# Antibody mutations against a heavy-metal-associated domain

The target is a heavy-metal-associated domain family protein from Chlorobiaceae, possibly one domain of a longer chain.

Target sequence: MKTEIHVSGMRCSGCEMLVSEALEEMEGVQKASASHQTGVVNVEYDESKADLELIKKVIEEQGFRVTA

Starting antibody Fv: VH: QVQLVQSGAEVKKPGASVKVSCKASGYTFTDYGINWVRQAPGQGLEWMGEILIIEGRIYYDEKFQGRVTMTRDTSISTAYMELSRLRSDDTAVYYCARWDVDISGSMDYWGQGTTVTVSS VL: DIQMTQSPSFLSASVGDRVTITCRASQSVRDFLAWYQQKPEKAPKRLIYKASNLASGVPSRFSGSGSGTEFTLTISSLQPEDFATYYCQQFLFNSGTFGQGTKLEIK

Predicted structure:
Amino acid sequence: MKTEIHVSGMRCSGCEMLVSEALEEMEGVQKASASHQTGVVNVEYDESKADLELIKKVIEEQGFRVTA
Amino acid sequence: QVQLVQSGAEVKKPGASVKVSCKASGYTFTDYGINWVRQAPGQGLEWMGEILIIEGRIYYDEKFQGRVTMTRDTSISTAYMELSRLRSDDTAVYYCARWDVDISGSMDYWGQGTTVTVSS
Amino acid sequence: DIQMTQSPSFLSASVGDRVTITCRASQSVRDFLAWYQQKPEKAPKRLIYKASNLASGVPSRFSGSGSGTEFTLTISSLQPEDFATYYCQQFLFNSGTFGQGTKLEIK
Repeated sequence: MKTEIHVSGMRCSGCEMLVSEALEEMEGVQKASASHQTGVVNVEYDESKADLELIKKVIEEQGFRVTA
Repeated sequence: QVQLVQSGAEVKKPGASVKVSCKASGYTFTDYGINWVRQAPGQGLEWMGEILIIEGRIYYDEKFQGRVTMTRDTSISTAYMELSRLRSDDTAVYYCARWDVDISGSMDYWGQGTTVTVSS
Repeated sequence: DIQMTQSPSFLSASVGDRVTITCRASQSVRDFLAWYQQKPEKAPKRLIYKASNLASGVPSRFSGSGSGTEFTLTISSLQPEDFATYYCQQFLFNSGTFGQGTKLEIK
């Protein structure tokens, strides 16, 4: 499953790494990338092990806000 | 040489608007953000907001939400800040600063400042 | 809102002294904190980024430390040109809150 999540508050390359590393530590997440320039987080995950609501929660735990 | 050159001083009446420009040179304008910071006489620095230039993403401080508009024109490497419905307590020096997006961010180069005086 | 509190507000010290300025955040800002120096009638200059990294061209007598909620700027041997006001700034959240500033007088 591949999805695009819009995120507010990422303003630097360190922010991208915080998000991508936190998501890639989740069971069932194969790939995550974040762009502070676009505000987009792309996630590839196994729906049987992870879900979108949990992915969004992990992003918000890093200090950012999911907007779409 | 990275340089940010701001427009000249402004004198305004309450209720008016002011638009301050910030012309960048010496770097690739679209690779960085621009922050706007003001300082009232004898007071500290106050962050107003940020525009990330390439996509035009904007973050306003809540205090200024609804009164501030930040824009840019990439063809002339210039950022703008417009503050509307001016009050006497908007009297300040307004700075633009380049937002260093590398690693954790910070403002690495600053403009010379633009004095805006709002007199009633 | 994240509040940033600097202490002290004013500091007087002699050339050669070790000076410490603190900045406290109302919530954790991790290491998303910078320090700036501002001399009278001039724009600020960046001293420290990512809490502890010395900016290019800044003398090695300046150092930053801390993470989370408490941060320190240290000048190991104060010089006459260090007379200035010092500001911390956090920027982890959708804000860029500055501390109130610390005015350093040298005498």

The site centres on the target loop Gly9–Cys12, the following helix and a neighbouring loop, His36–Thr38. Numbering is sequential along each chain shown. All structures and binding outcomes here come from computation rather than experiment. Each mutant is compared with the reference, the best design so far.

## Heavy-chain p.Val101Ser / light-chain p.Phe93Gly

Would one anticipate p.Val101Ser/p.Phe93Gly to bind less well than the starting antibody?

Prediction: No, one would anticipate better binding, and this mutant becomes the reference. In CDR-H3, Ser101 keeps valine's contacts with target Ser13 and His36, adding a hydrogen bond to His36 and packing against Cys12. In CDR-L3, glycine gives up phenylalanine's contact with target Gly63. A small hydroxyl plausibly suits the polar histidine, but either mutation could be responsible.

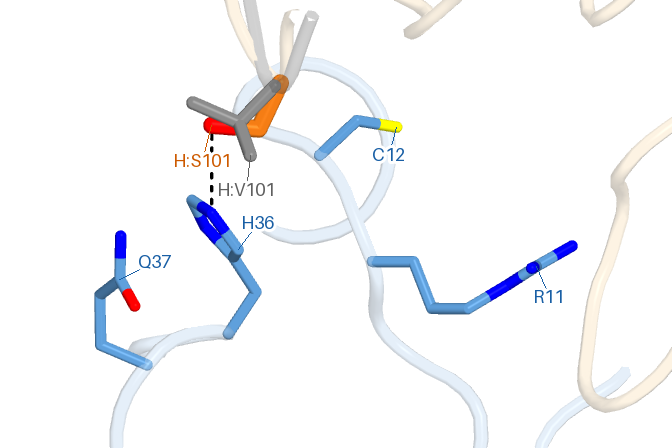
Heavy-chain p.Val101Ser near target Cys12 and His36, with the old side chain gray, the new one orange and target residues blue. Dashes in these pictures mark polar contacts in a single prediction; some don't hold up in repeat predictions, and the text doesn't count them.

## Heavy-chain p.Ile103Asp/p.Ser104Glu

Does p.Ile103Asp/p.Ser104Glu weaken or strengthen binding?

Prediction: Neither; modelled binding is about steady, and the reference stays. CDR-H3 position 103 bonds to target Ser13 and Gly14 through its backbone, which aspartate preserves. Glu104, like serine, only grazes the target, so neither new charge appears to find a partner.

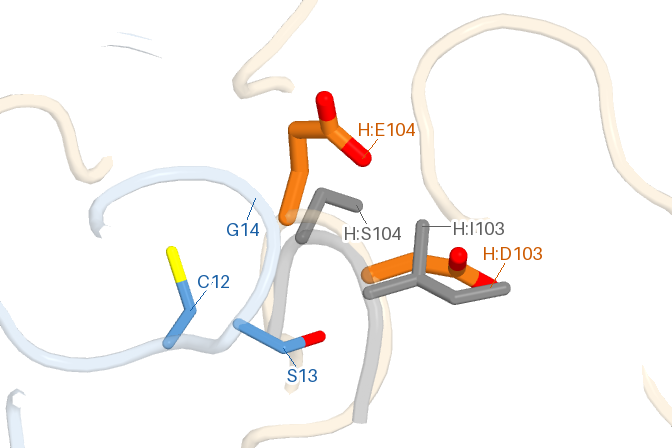
Heavy-chain p.Ile103Asp/p.Ser104Glu beside target Cys12, Ser13 and Gly14.

## Heavy-chain p.Asp102Gln / light-chain p.Asn94Tyr

Does p.Asp102Gln/p.Asn94Tyr make a better binder?

Prediction: No, a worse one is expected. Light-chain Tyr94 rests against target Gly9 and Arg65 but loses asparagine's hydrogen bonds to Ser8 and Gly9, perhaps a poor trade at a polar patch. Heavy-chain Gln102 gains a backbone bond to target Ser13, while heavy-chain Ile103 loses bonds to that helix.

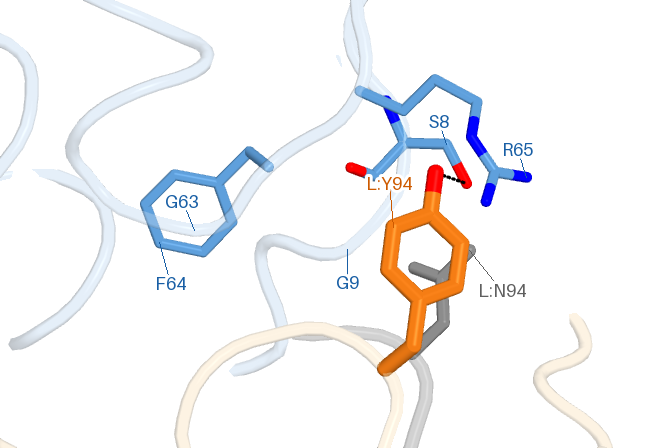
Light-chain p.Asn94Tyr beside target Ser8, Gly9 and Arg65.

## Light-chain p.Gly93Gln/p.Ser95Asp

Up, down, or flat: binding after p.Gly93Gln/p.Ser95Asp?

Prediction: Down, as modelled. Gln93 adds a hydrogen bond to the backbone of target Gly63, but light-chain positions 95 and 91 lose their backbone bonds to target Arg11. Aspartate forms no salt bridge in exchange, suggesting that an acid near this arginine also needs suitable geometry.

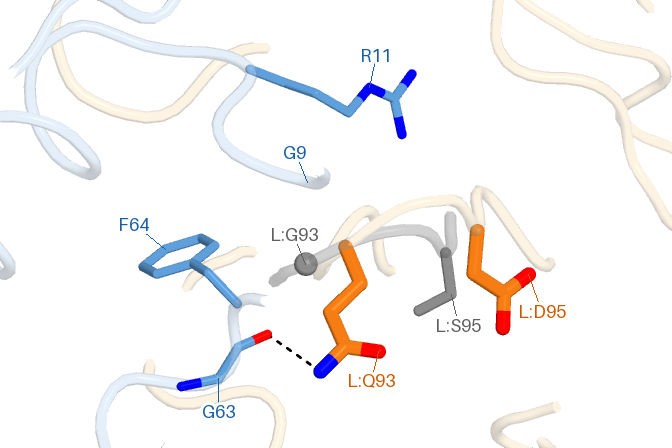
Light-chain p.Gly93Gln/p.Ser95Asp with target Arg11 and Gly63.

## Heavy-chain p.Asn35Ser/p.Tyr59Trp

Is the effect of p.Asn35Ser/p.Tyr59Trp on affinity enhancing, neutral, or detrimental?

Prediction: Detrimental to computed affinity. In CDR-H2, Trp59 still lies against target Arg11 but loses tyrosine's packing and hydrogen bond at target Gly9, plausibly because the larger ring lacks the hydroxyl. In CDR-H1, Ser35 loses only a glancing contact.

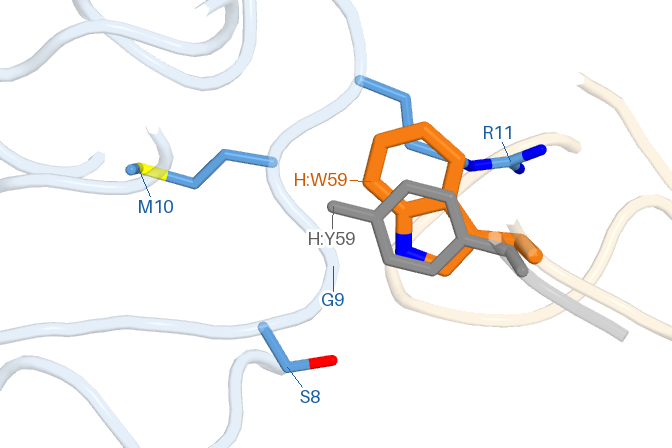
Heavy-chain p.Tyr59Trp beside target Gly9 and Arg11.

## Heavy-chain p.Ile103Met / light-chain p.Phe91Tyr

Would one anticipate p.Ile103Met/p.Phe91Tyr to bind less well than the reference?

Prediction: Yes, weaker binding is anticipated. Heavy-chain Met103 loses the backbone bonds to target Ser13 and Gly14, and light-chain Tyr91 loses the one to target Arg11. The bond from heavy-chain Ser101 to target His36 also goes. Even conservative substitutions can apparently displace a loop's backbone.

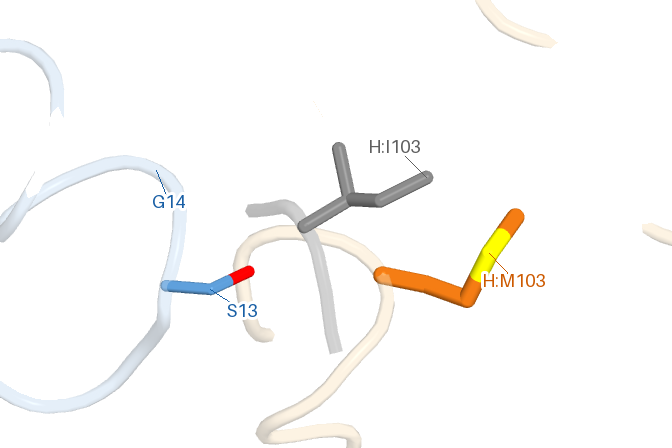
Heavy-chain p.Ile103Met with target Ser13 and Gly14.

## Heavy-chain p.Glu55Asp/p.Tyr59Arg

Does p.Glu55Asp/p.Tyr59Arg weaken or strengthen binding?

Prediction: It greatly weakens modelled binding. In the reference, Glu55 lies against target Gln37 and Thr38, and Tyr59 against target Gly9 and Arg11. The mutant cannot be placed reliably on the target, so repulsion between the new arginine and target Arg11 is only a conjecture.

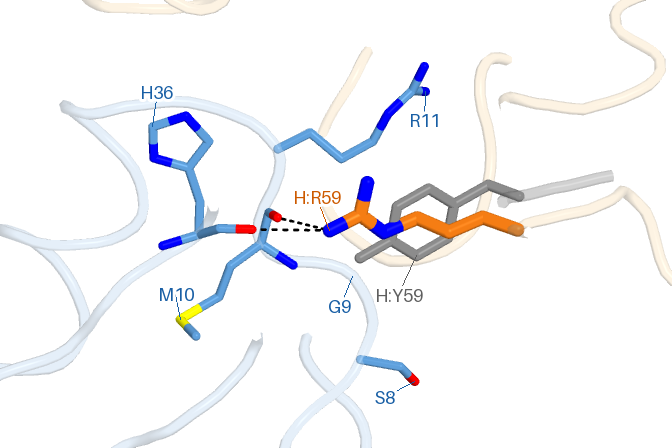
Heavy-chain p.Tyr59Arg with target Gly9 and Arg11.

## Heavy-chain p.Ser104Lys / light-chain p.Phe32Ile

Does p.Ser104Lys/p.Phe32Ile make a better binder?

Prediction: No, a far worse one is expected. In CDR-L1, Phe32 covers target Gly14, Cys15 and Leu18, whereas heavy-chain Ser104 hardly reaches the target. Isoleucine may cover that helix less well than a broad ring, but the mutant yields no trustworthy complex to check.

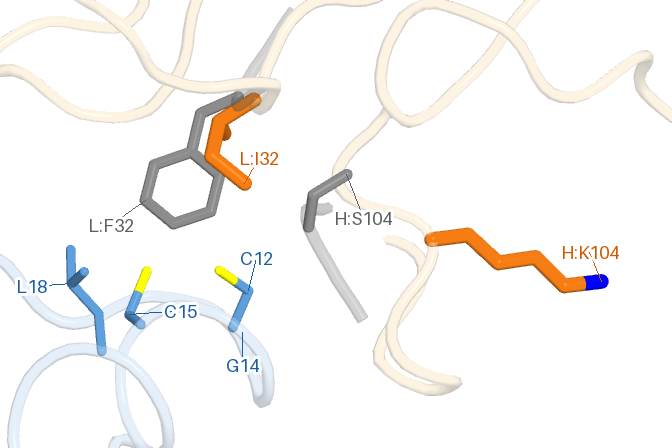
Light-chain p.Phe32Ile and heavy-chain p.Ser104Lys, overlaid on the reference pose, near target Cys12, Gly14, Cys15 and Leu18.

## Heavy-chain p.Glu55Asp / light-chain p.Phe91Leu

Up, down, or flat: binding after p.Glu55Asp/p.Phe91Leu?

Prediction: Computed binding goes down. Heavy-chain Asp55, one carbon shorter than glutamate, loses target Thr38 and scarcely reaches Gln37. Nearby heavy-chain Arg57 and Tyr59 lose their original bonds to the target backbone. Light-chain Leu91 also loses the backbone bond to target Arg11, so both mutations may contribute.

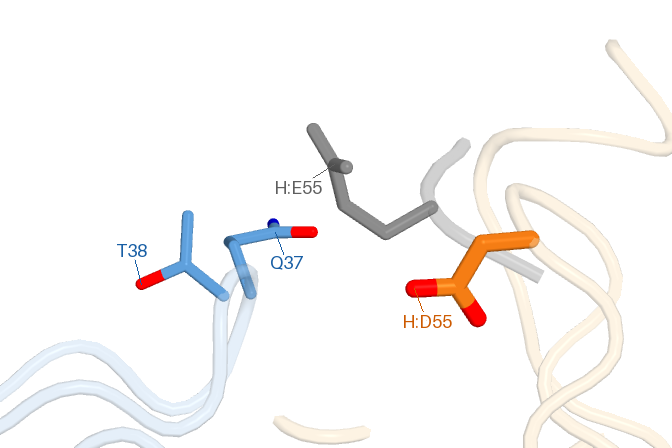
Heavy-chain p.Glu55Asp beside target Gln37 and Thr38.

## Heavy-chain p.Asn35Gln/p.Tyr59Asn

How would you classify p.Asn35Gln/p.Tyr59Asn: enhancing, neutral, or detrimental?

Prediction: Detrimental to expected affinity. Position 35 remains marginal, while Asn59 loses target Gly9 and only brushes Arg11. Asparagine can form hydrogen bonds, but probably lacks the reach and flat surface that tyrosine offers this loop.

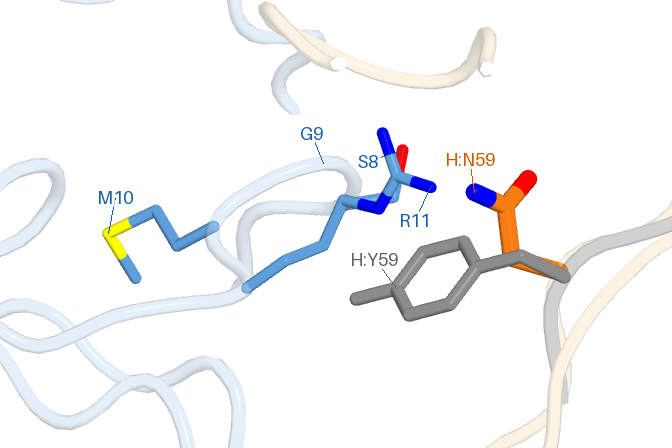
Heavy-chain p.Tyr59Asn near target Gly9 and Arg11.

## Heavy-chain p.Arg57Trp

Would one anticipate p.Arg57Trp to bind less well than the reference?

Prediction: Yes, weaker binding is anticipated. This CDR-H2 arginine donates hydrogen bonds to the backbone of target Val7 and Thr38, whereas tryptophan merely skims Gln37 and Thr38. Heavy-chain Glu55 also loses its packing, and Tyr59 its hydrogen bond. A long, flexible donor seems to fit here better than a rigid ring.

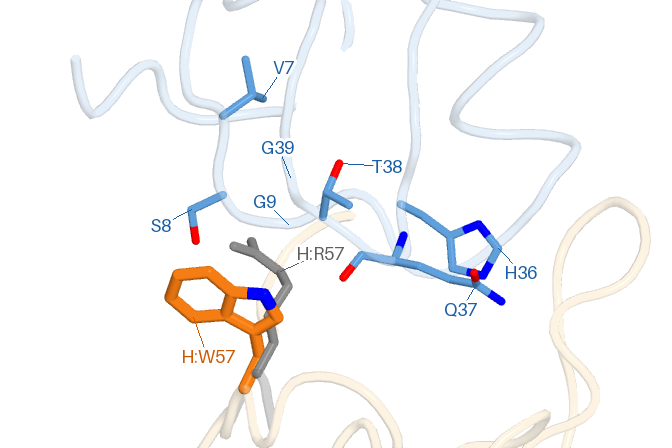
Heavy-chain p.Arg57Trp with target Val7, Gln37 and Thr38.

## Heavy-chain p.Ile103Asp / light-chain p.Asn94Asp

Does p.Ile103Asp/p.Asn94Asp weaken or strengthen binding?

Prediction: It strengthens modelled binding, and both mutations enter the reference. Light-chain Asp94, similar in shape to asparagine, keeps the bonds to target Ser8 and Gly9, packs against Ser8 and adds a salt bridge to Arg65. Heavy-chain Asp103 retains isoleucine's backbone bonds. The new charge pair is the likelier cause, although neither mutation is tested alone.

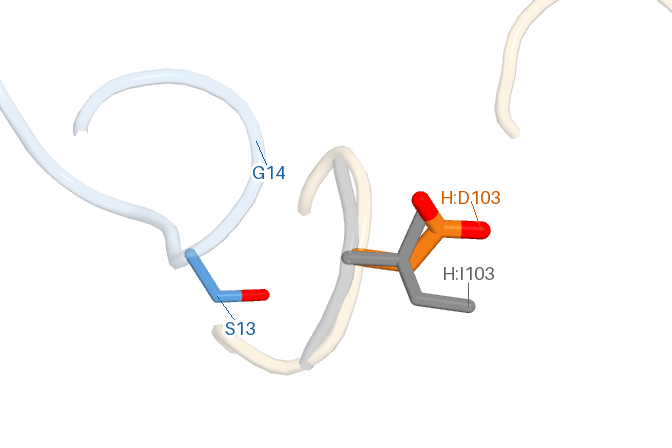
Heavy-chain p.Ile103Asp beside target Ser13 and Gly14.

## Heavy-chain p.Glu55Asp / light-chain p.Ser95Lys

Does p.Glu55Asp/p.Ser95Lys make a better binder?

Prediction: No, a worse one is expected. Light-chain Lys95 preserves the backbone bond to target Arg11. Heavy-chain Asp55 again loses packing against target Gln37 and Thr38, and heavy-chain Arg57 exchanges its bonds to target Val7 and Thr38 for one to Gln37. The recurrence suggests that glutamate's length matters.

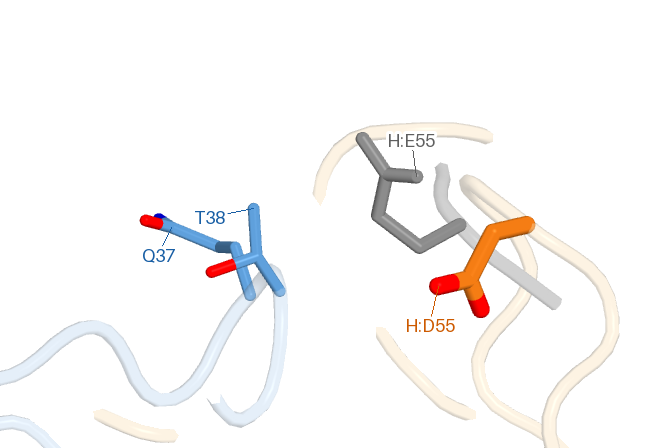
Heavy-chain p.Glu55Asp near target Gln37 and Thr38.

## Heavy-chain p.Glu50Tyr

Up, down, or flat: binding after p.Glu50Tyr?

Prediction: Down, as computed. In CDR-H2, Glu50 forms a salt bridge with target Arg11. Tyrosine packs against that arginine but cannot balance its charge, a likely reason for the decline. Heavy-chain Tyr59 also loses its hold on target Gly9.

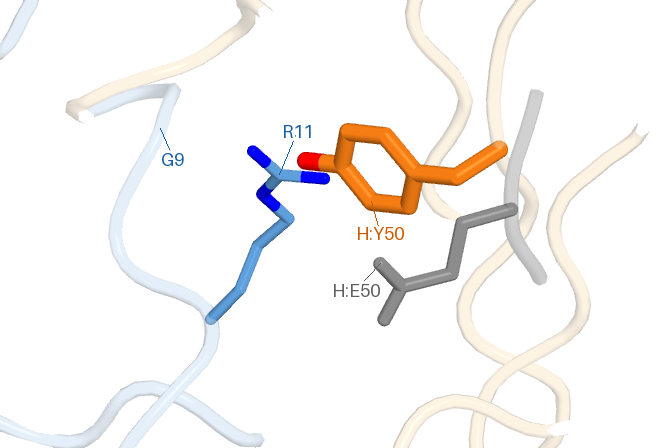
Heavy-chain p.Glu50Tyr with target Gly9 and Arg11.

## Light-chain p.Gly96Phe

Is the effect of p.Gly96Phe on affinity enhancing, neutral, or detrimental?

Prediction: Enhancing, as modelled, and this mutant becomes the reference. Glycine hardly meets target Arg11, whereas phenylalanine lays a ring against it. Within CDR-L3, backbone bonds to that arginine disappear at positions 91 and 95, and one appears at Asp94. The ring probably fills spare room, and the heavy-chain salt bridge survives.

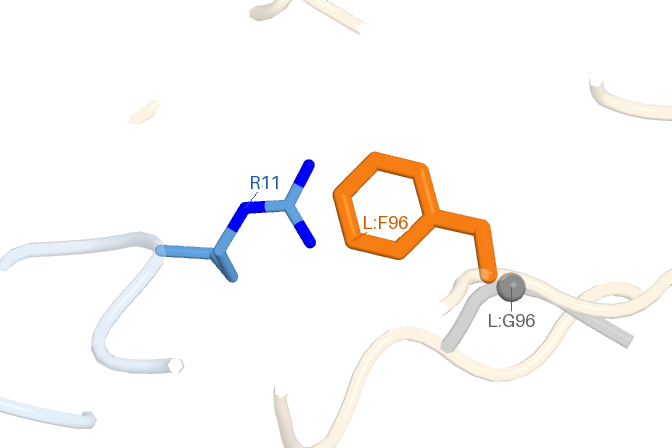
Light-chain p.Gly96Phe beside target Arg11.

## Heavy-chain p.Arg57His / light-chain p.Gly93Ser

Would one anticipate p.Arg57His/p.Gly93Ser to bind less well than the reference?

Prediction: Yes, much weaker binding is anticipated. Heavy-chain His57 loses arginine's bond and packing at target Thr38, while light-chain Ser93 keeps the backbone bond to target Arg11. Packing elsewhere against target Gln37 and Leu18 also diminishes. Histidine may be too short, though the contacts do not fully explain so large a drop.

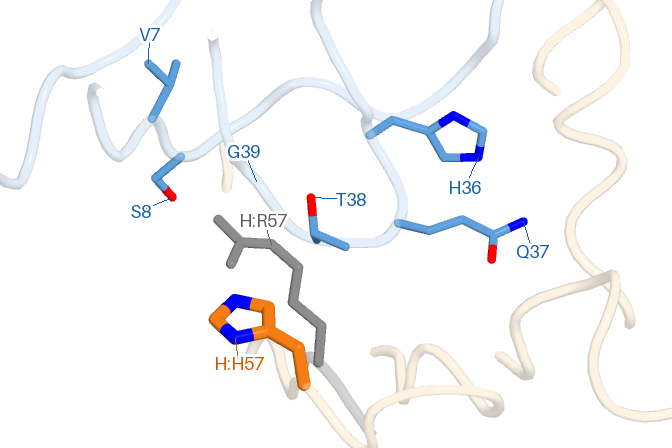
Heavy-chain p.Arg57His near target Gln37 and Thr38.

## Heavy-chain p.Arg57Ile / light-chain p.Phe96Leu

Does p.Arg57Ile/p.Phe96Leu weaken or strengthen binding?

Prediction: It weakens computed binding. Heavy-chain Ile57 still touches target Thr38, but its side chain cannot donate a hydrogen bond. Light-chain Leu96, lacking a flat aromatic face, only grazes target Arg11. Hydrophobic bulk alone seems insufficient, although the two effects cannot be separated.

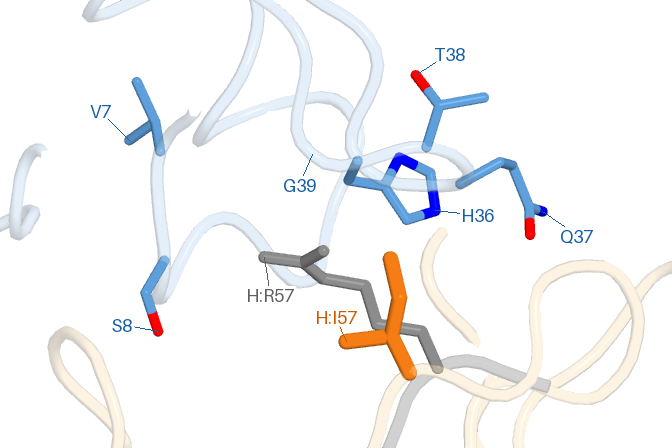
Heavy-chain p.Arg57Ile with target Gln37 and Thr38.

## Light-chain p.Arg30Lys/p.Ser95Asn

Does p.Arg30Lys/p.Ser95Asn make a better binder?

Prediction: No, expected binding is about the same, and the reference stays. In CDR-L1, Lys30 keeps arginine's packing against target Leu18 and replaces its hydrogen bond to Gln62 with packing. Either long, basic side chain appears adequate. Position 95 makes only glancing contact with target Arg11, before and after.

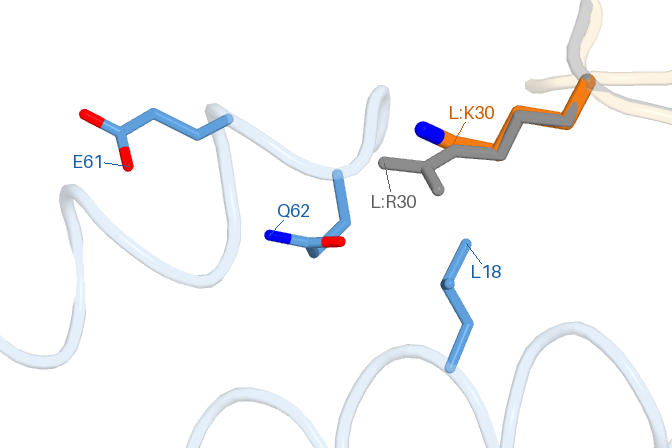
Light-chain p.Arg30Lys beside target Leu18, Glu61 and Gln62.

## What this target wants from a binder

The best design carries heavy-chain p.Val101Ser/p.Ile103Asp and light-chain p.Phe93Gly/p.Asn94Asp/p.Gly96Phe. Its interface is modelled with confidence, and it is predicted to bind far better than the starting antibody.

Final design: VH: QVQLVQSGAEVKKPGASVKVSCKASGYTFTDYGINWVRQAPGQGLEWMGEILIIEGRIYYDEKFQGRVTMTRDTSISTAYMELSRLRSDDTAVYYCARWDSDDSGSMDYWGQGTTVTVSS VL: DIQMTQSPSFLSASVGDRVTITCRASQSVRDFLAWYQQKPEKAPKRLIYKASNLASGVPSRFSGSGSGTEFTLTISSLQPEDFATYYCQQFLGDSFTFGQGTKLEIK

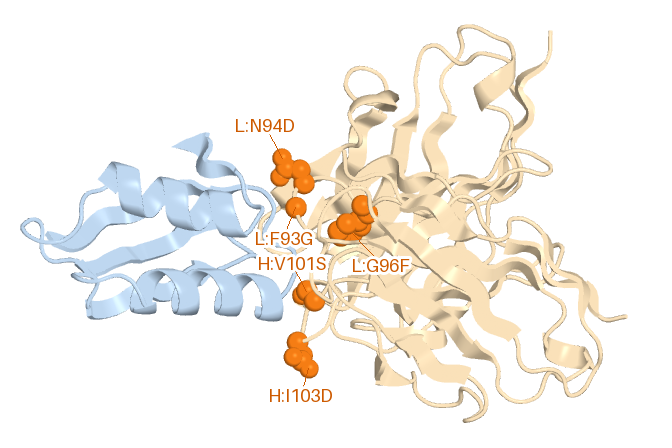
The final complex, with the target pale blue, the antibody pale orange and side chains that differ from the start as orange spheres.

The predictions favor surrounding target Arg11 with an acid at heavy-chain 50 and aromatic rings at heavy-chain 59 and 99 and light-chain 96. Tyrosine suits heavy-chain 59 because it also bonds to target Gly9. Nearby, a short acid at light-chain 94 can engage target Ser8 and Arg65, with glycine preceding it in the loop.

Along target His36–Thr38, they favor a small hydroxyl at heavy-chain 101 and the long side chains of heavy-chain Glu55 and Arg57. The target helix is met by an aromatic ring at light-chain 32, a long basic residue at light-chain 30 and the backbone of heavy-chain 103.

They disfavor trading heavy-chain Glu50 or Arg57 for a ring. Paired mutations also argue, less directly, against shortening heavy-chain Glu55 or Arg57, replacing heavy-chain Tyr59 or light-chain Phe91, and removing the rings at light-chain 32 and 96.